Researcher: The site on ferrous iron transport protein A mixes exposed hydrophobic side chains with polar groups, across a helix, a strand and loops. How can a small helical binder cover the oily parts without leaving polar atoms short of partners?

The target sequence is: MRFRFRGNPVKNTCDNILPLAKLKVGQKGVVAYLQTANRQRLQKIMAMGILPGKTITLLQKFPSYVFQVGLSQFAVDRELAEAIILQDVDRIN

The starting 87-residue minibinder is: MSQEERSRILAVAYLLFGDEPRLFDEVFDALEAFIEDVKTMSPLDAFRRLRRRLRRIERRYRRHRRRIREFIREMRAVARALQRQLQ

A model of the two together, with the target as the first chain:
Amino acid sequence: MRFRFRGNPVKNTCDNILPLAKLKVGQKGVVAYLQTANRQRLQKIMAMGILPGKTITLLQKFPSYVFQVGLSQFAVDRELAEAIILQDVDRIN
Amino acid sequence: MSQEERSRILAVAYLLFGDEPRLFDEVFDALEAFIEDVKTMSPLDAFRRLRRRLRRIERRYRRHRRRIREFIREMRAVARALQRQLQ
């Protein structure tokens, strides 16, 4: 599979951009980018299949953040949930 | 370079090399250098430095040379796109 970079400038005027940690239970969004400099955290996030363009649905916030991506569910702490930045929150219904 | 562009580049590297931890670490280091280089030089000059780093990695990981050459092609396209944004 080949990924091509599209060089179109993007205005950062998108509404409904927020971290996974800030979603309400039942909301979903599309991964826009991963906001962390920690290599280990980046690798863990990507190993879960959390890549730009993927849809994530938040299922639970307590005692940990549980979400669905594809057919998989994961439980993560707040720090990891804060690193996953979503766009188009609730626009993909 | 935007956070979206950075994340897409890292995602491509993960998809190509994520099953090979040592190779991925070396490619990741080369990419971090590229991300820093585009701050101080043209994207095409930054790509030339990245290509040199990736070719050194290719010599050490001959079993994966097809994937590494594919990644070099993808990064050339990225650098050309970034260069056009400056014009």

Modeller: Structures here are computed rather than measured, as is every verdict on whether binding rises, falls or holds. The binder's first helix lies along the target's Tyr33, Pro52 and Met46, and its second faces target Arg39 and Gln43. Each trial is compared with the parent sequence, the best design so far.

Researcher: What does R6L+R8I do?

Modeller: Predicted binding is greatly reduced. In the first helix, binder Arg6 grazes target Leu34, Thr36 and Leu42, while Arg8 rests on target Pro52. The variant has no reliable pose, so the effect of replacing these long, charged side chains cannot be traced to contacts.

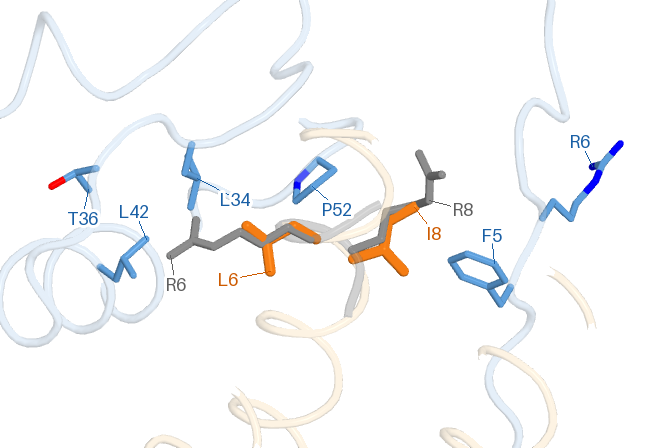
R8I and R6L near target Leu34, Thr36, Leu42 and Pro52, with old side chains gray, new ones orange and target residues blue. In every panel, a dashed line is a polar contact in that particular model; the discussion ignores those that don't recur across predictions.

Researcher: And R6M+A11I?

Modeller: This is expected to be a much weaker binder. Binder Ala11 sits just within reach of target Met46, Leu51 and Pro52, where branched isoleucine may not fit. But Arg6 changes too, and the variant's placement is too uncertain to separate the two.

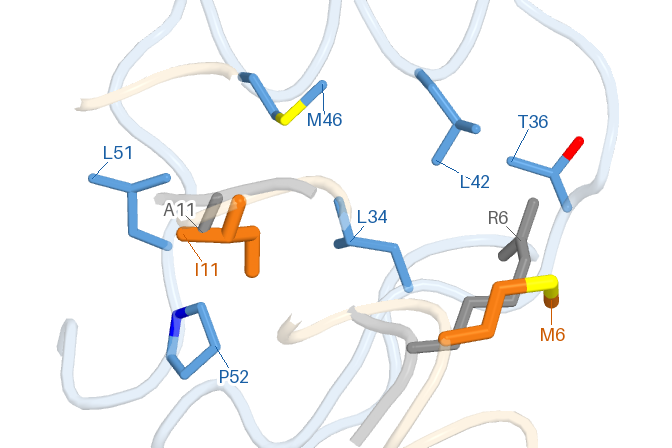
A11I and R6M near target Leu34, Leu42, Met46 and Pro52.

Researcher: What about E4Y+V12A?

Modeller: Predicted binding is improved, and this becomes the parent sequence. Binder Glu4 touches target Tyr33, whereas Tyr4 also reaches Lys11 and Ala32, plausibly because its ring offers a broader surface. Ala12 gives up valine's contact with target Phe3. The gain belongs to the pair.

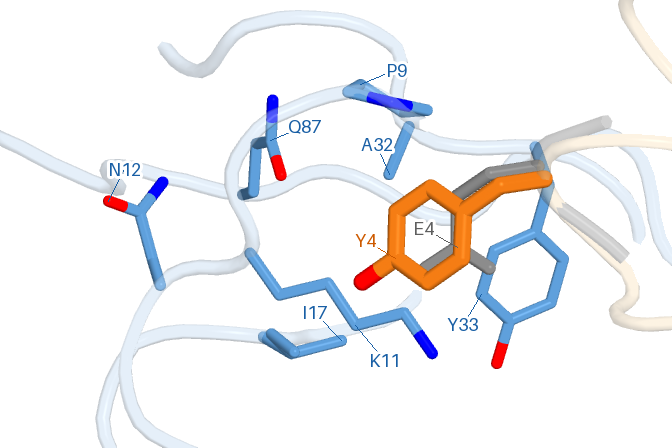
E4Y among target Lys11, Ala32 and Tyr33.

Researcher: How does Q3I+F28Q fare?

Modeller: Computed binding goes down. Binder Ile3 meets target Tyr33 as glutamine does. In the second helix, Gln28 keeps target Arg39 and hydrogen-bonds to Gln43, but loses phenylalanine's contact with Leu42. Binder Phe24 adds target Met46, and Asp25 bonds to Gln43, yet these may not make up for the missing ring.

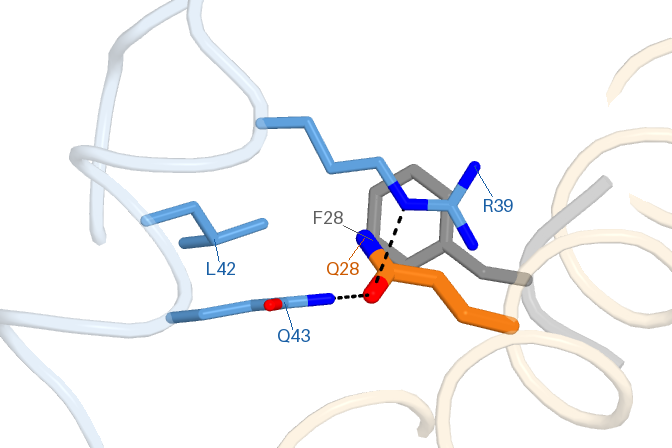
F28Q beside target Arg39, Leu42 and Gln43.

Researcher: What happens with Q3V+Y4M?

Modeller: Predicted affinity is much lower. Binder Val3 and Met4 both touch target Tyr33, but Met4 lacks tyrosine's reach to Lys11 and Ala32. That narrower coverage may contribute, despite a new contact between binder Glu74 and target Phe3.

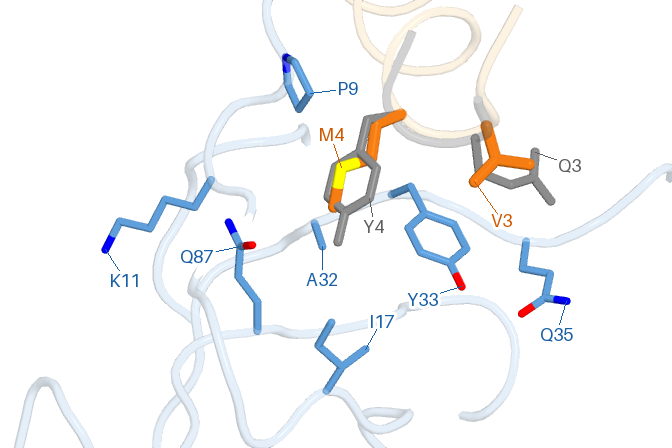
Y4M and Q3V near target Lys11, Ala32 and Tyr33.

Researcher: And Y4F+D25H?

Modeller: The pair is predicted to destabilize the complex greatly. Binder Phe4 keeps target Ala32 and Tyr33 but loses Lys11. In the second helix, Asp25's salt bridge to target Arg39 becomes a hydrogen bond from histidine. Losing the hydroxyl, the charge or both could be responsible.

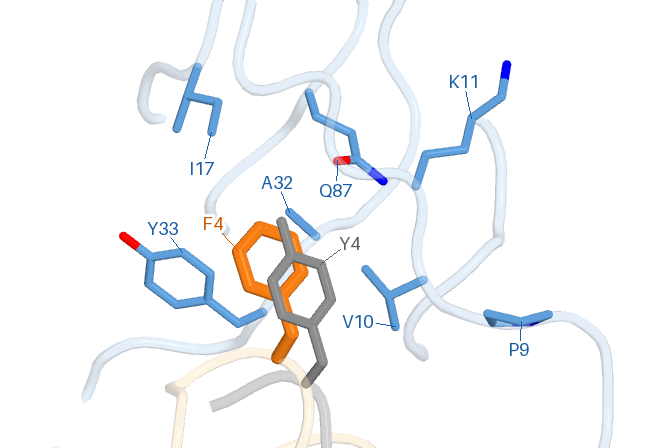
Y4F near target Lys11, Ala32 and Tyr33.

Researcher: What does A12N+D25A give?

Modeller: Computed binding goes down sharply. Binder position 12 has no lasting contact either way, while Ala25 cannot pair with target Arg39. The binder shifts, also losing Asp29's salt bridge to Arg39 and Val78's contact with target Phe5. The acidic pair may help hold it in place.

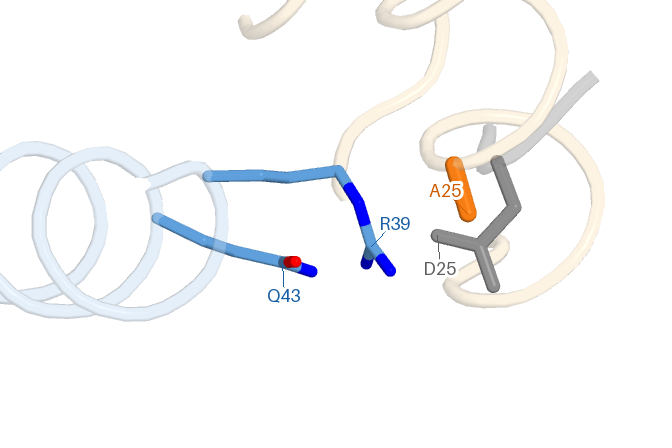
D25A near target Arg39 and Gln43.

Researcher: How about S7T+F28Y?

Modeller: Predicted affinity is much higher, and both substitutions enter the parent sequence. Binder Thr7 keeps serine's contact with target Tyr33 and its hydrogen bond to the Leu34 backbone, and now also nestles against Leu34 and Pro52. Its extra methyl group plausibly fills space there. Tyr28 stays on target Arg39 but leaves Leu42. The pose moves, separating binder Tyr4 from Tyr33 and Val78 from target Phe5. Neither substitution can take sole credit.

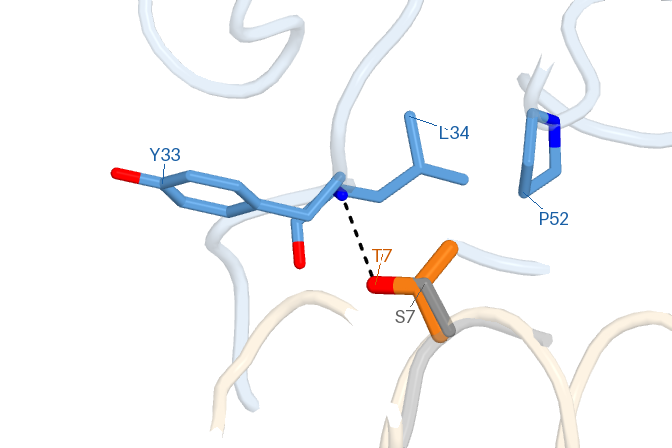
S7T among target Tyr33, Leu34 and Pro52.

Researcher: From that parent sequence, what does Y4F+Y14L do?

Modeller: It is expected to bind far more weakly. Binder Phe4 touches target Tyr33 as well as Ala32, but lacks the hydroxyl. Further along the first helix, Tyr14 spans target Met46 and Ala47, whereas leucine reaches only Met46. A broad ring may cover that helical surface better.

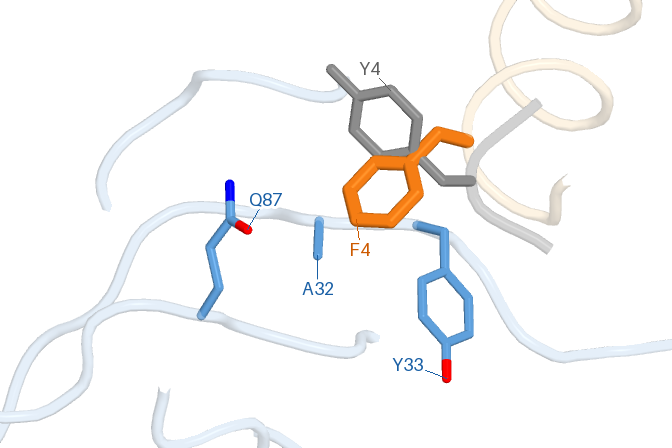
Y4F beside target Ala32 and Tyr33.

Researcher: And Q3E+L10I?

Modeller: Predicted binding is essentially unchanged, and the parent sequence stays. Binder Glu3, shaped much like glutamine, still lies on target Tyr33. Ile10 touches target Met46 where leucine touches Leu42, perhaps an even exchange of hydrophobic partners.

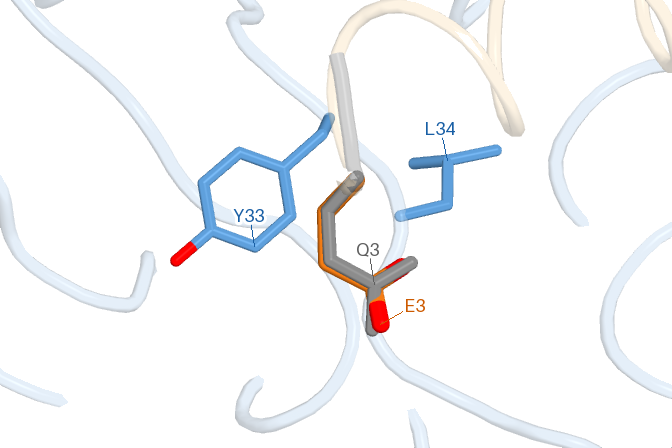
Q3E near target Tyr33 and Leu34, with the old binder laid onto the new pose.

Researcher: What comes of R8Y+A81E?

Modeller: Computed binding stays about level, so neither is kept. Binder Tyr8 leaves target Pro52 for Phe3, Arg4 and Phe5, hydrogen-bonding to the Phe5 backbone. Glu81, in the fourth helix, also meets Phe5, as do binder Glu5 and Val78, and Tyr4 regains target Tyr33. The contacts do not explain why this brings no gain.

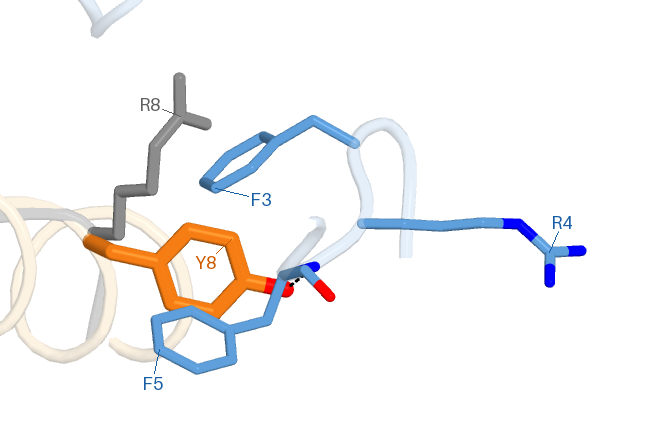
R8Y beside target Phe3, Arg4 and Phe5, with the old binder laid onto the new pose.

Researcher: What about R6Q+Y28N?

Modeller: Predicted binding is greatly reduced. In the parent sequence, binder Arg6 hydrogen-bonds to the backbone of target Thr36, a link the shorter glutamine lacks. Asn28 still touches target Arg39, with less surface than a ring offers. The binder shifts and Leu10 leaves target Leu42. New contacts from binder Tyr4 to Tyr33 and Ala12 to target Phe3 apparently fail to compensate.

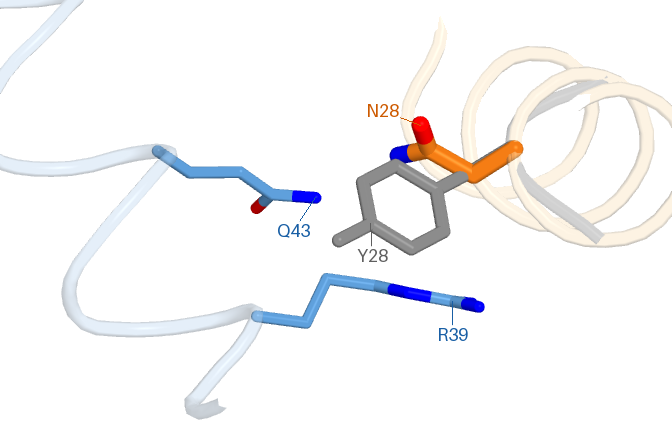
Y28N near target Arg39 and Gln43, with the old binder laid onto the new pose.

Researcher: And Q3L+L15A?

Modeller: Predicted affinity is far lower. Binder Leu3 keeps target Tyr33 and adds Gln35, while Ala15 loses only leucine's glancing contact with target Leu51. These small changes do not account for the drop. Leu15 might support the binder's own fold, but that is conjecture.

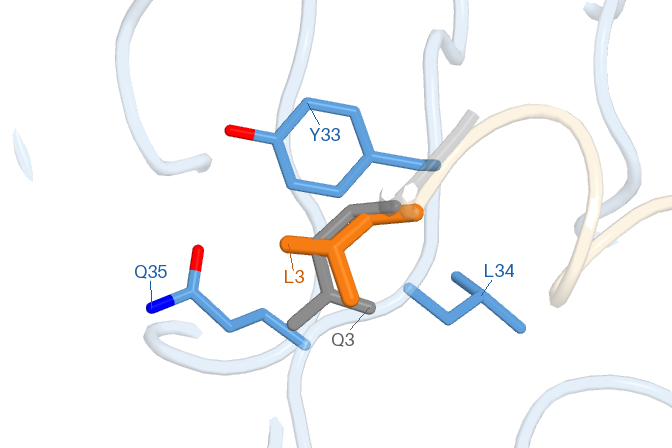
Q3L near target Tyr33, Leu34 and Gln35.

Researcher: How does T7M+Y14M fare?

Modeller: It is expected to be a much weaker binder, and no dependable pose emerges. Methionine is longer than binder Thr7 and has no hydroxyl for the target's Leu34 backbone. At position 14 it removes the ring covering target Met46 and Ala47. Either could matter.

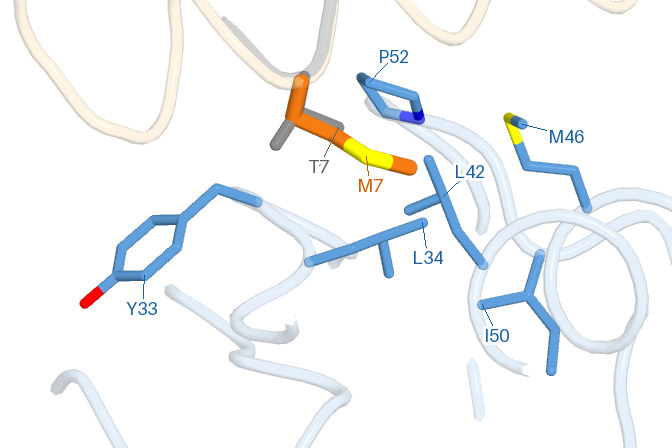
T7M near target Tyr33, Leu34 and Pro52, with the variant laid onto the earlier design's pose.

Researcher: What does T7S+D25Y do?

Modeller: Computed binding goes down steeply. Binder Ser7 retains Tyr33 and the backbone hydrogen bond, but no longer packs against target Leu34 and Pro52. Tyr25 touches target Arg39 and bonds to Gln43, without the salt bridge. The pose shifts, bringing binder Tyr4 to Tyr33 and Ala11 to Pro52, which seemingly cannot replace the lost methyl and charge.

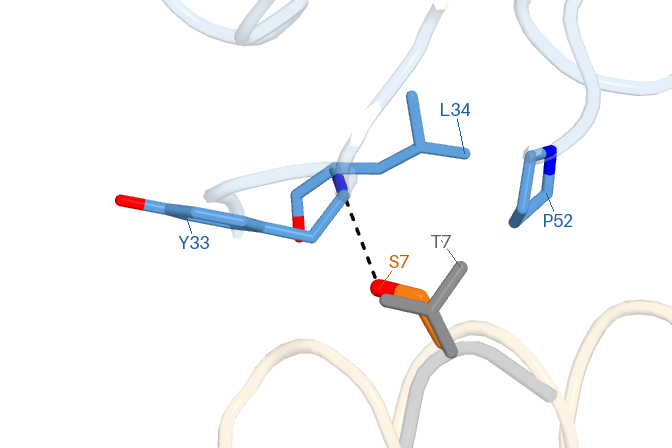
T7S among target Tyr33, Leu34 and Pro52, with the old binder laid onto the new pose.

Researcher: And L10I+D25S?

Modeller: These are predicted to destabilize the complex severely. Binder Ile10 again swaps target Leu42 for Met46, and Ser25 offers target Arg39 a hydrogen bond in place of a salt bridge. Since L10I is tolerated alongside Q3E, the lost charge is the likelier cause.

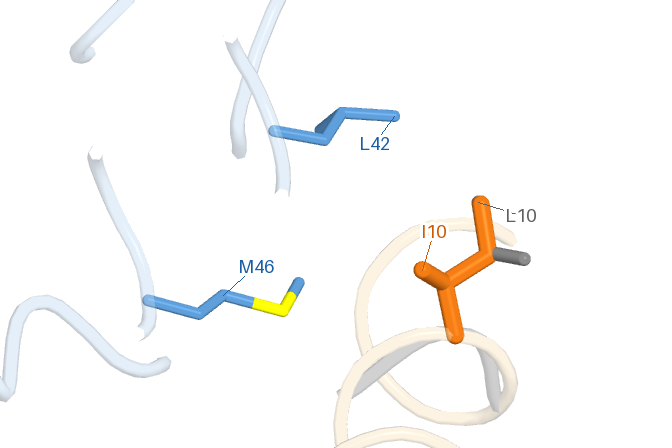
L10I near target Leu42 and Met46, with the old binder laid onto the new pose.

Researcher: What about A11L+D25E?

Modeller: Predicted affinity is much lower. Binder Leu11 presses on target Met46 and Leu51, which alanine only brushes, and binder Arg8 loses target Pro52. Glu25 keeps the salt bridge to Arg39, so preserving that charge is not enough. Leucine may crowd the interface, or the longer acid may fit less well.

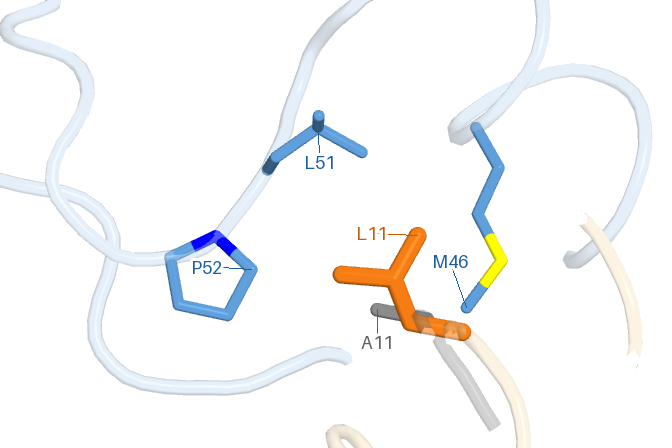
A11L among target Met46, Leu51 and Pro52.

Researcher: Which design is best overall?

Modeller: The one carrying E4Y+V12A+S7T+F28Y. Its modelled interface is confident, and its predicted binding is greatly improved over the start.

Its sequence is: MSQYERTRILAAAYLLFGDEPRLFDEVYDALEAFIEDVKTMSPLDAFRRLRRRLRRIERRYRRHRRRIREFIREMRAVARALQRQLQ

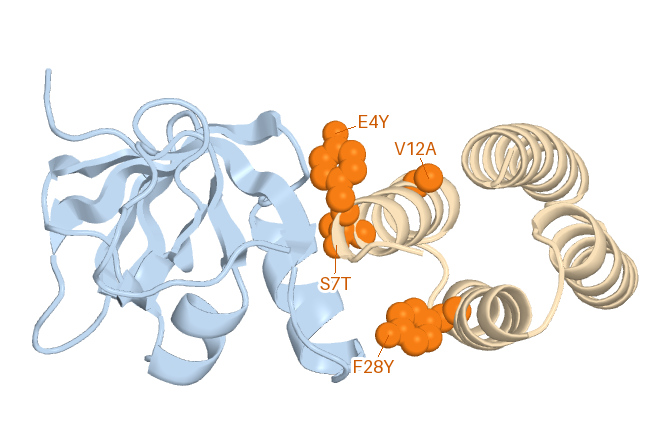
The final complex, with the target pale blue, the binder pale orange and side chains that differ from the start as orange spheres.

Researcher: What does this target want from a binder?

Modeller: With the caution that every trial changes a pair, the predictions favor threonine at binder position 7, bonding to the target's Leu34 backbone while packing against Tyr33 and Pro52. They favor tyrosines at 4 and 14, over target Ala32 and Met46/Ala47 respectively, and Arg6 reaching the Thr36 backbone. Target Arg39 is best met by binder Asp25 and Asp29 with a ring at 28, while Phe24 lies on target Gln43. Binder position 10 appears to accept leucine or isoleucine, and position 3 glutamine or glutamate.

The predictions argue against replacing Asp25 or Arg6, removing those rings, enlarging Ala11, or putting hydrophobic residues at 3. Extra contact with the target's Phe3 to Phe5 stretch brings no computed gain in these trials, so the backbone hydrogen bonds and the pairing with Arg39 appear to deserve priority.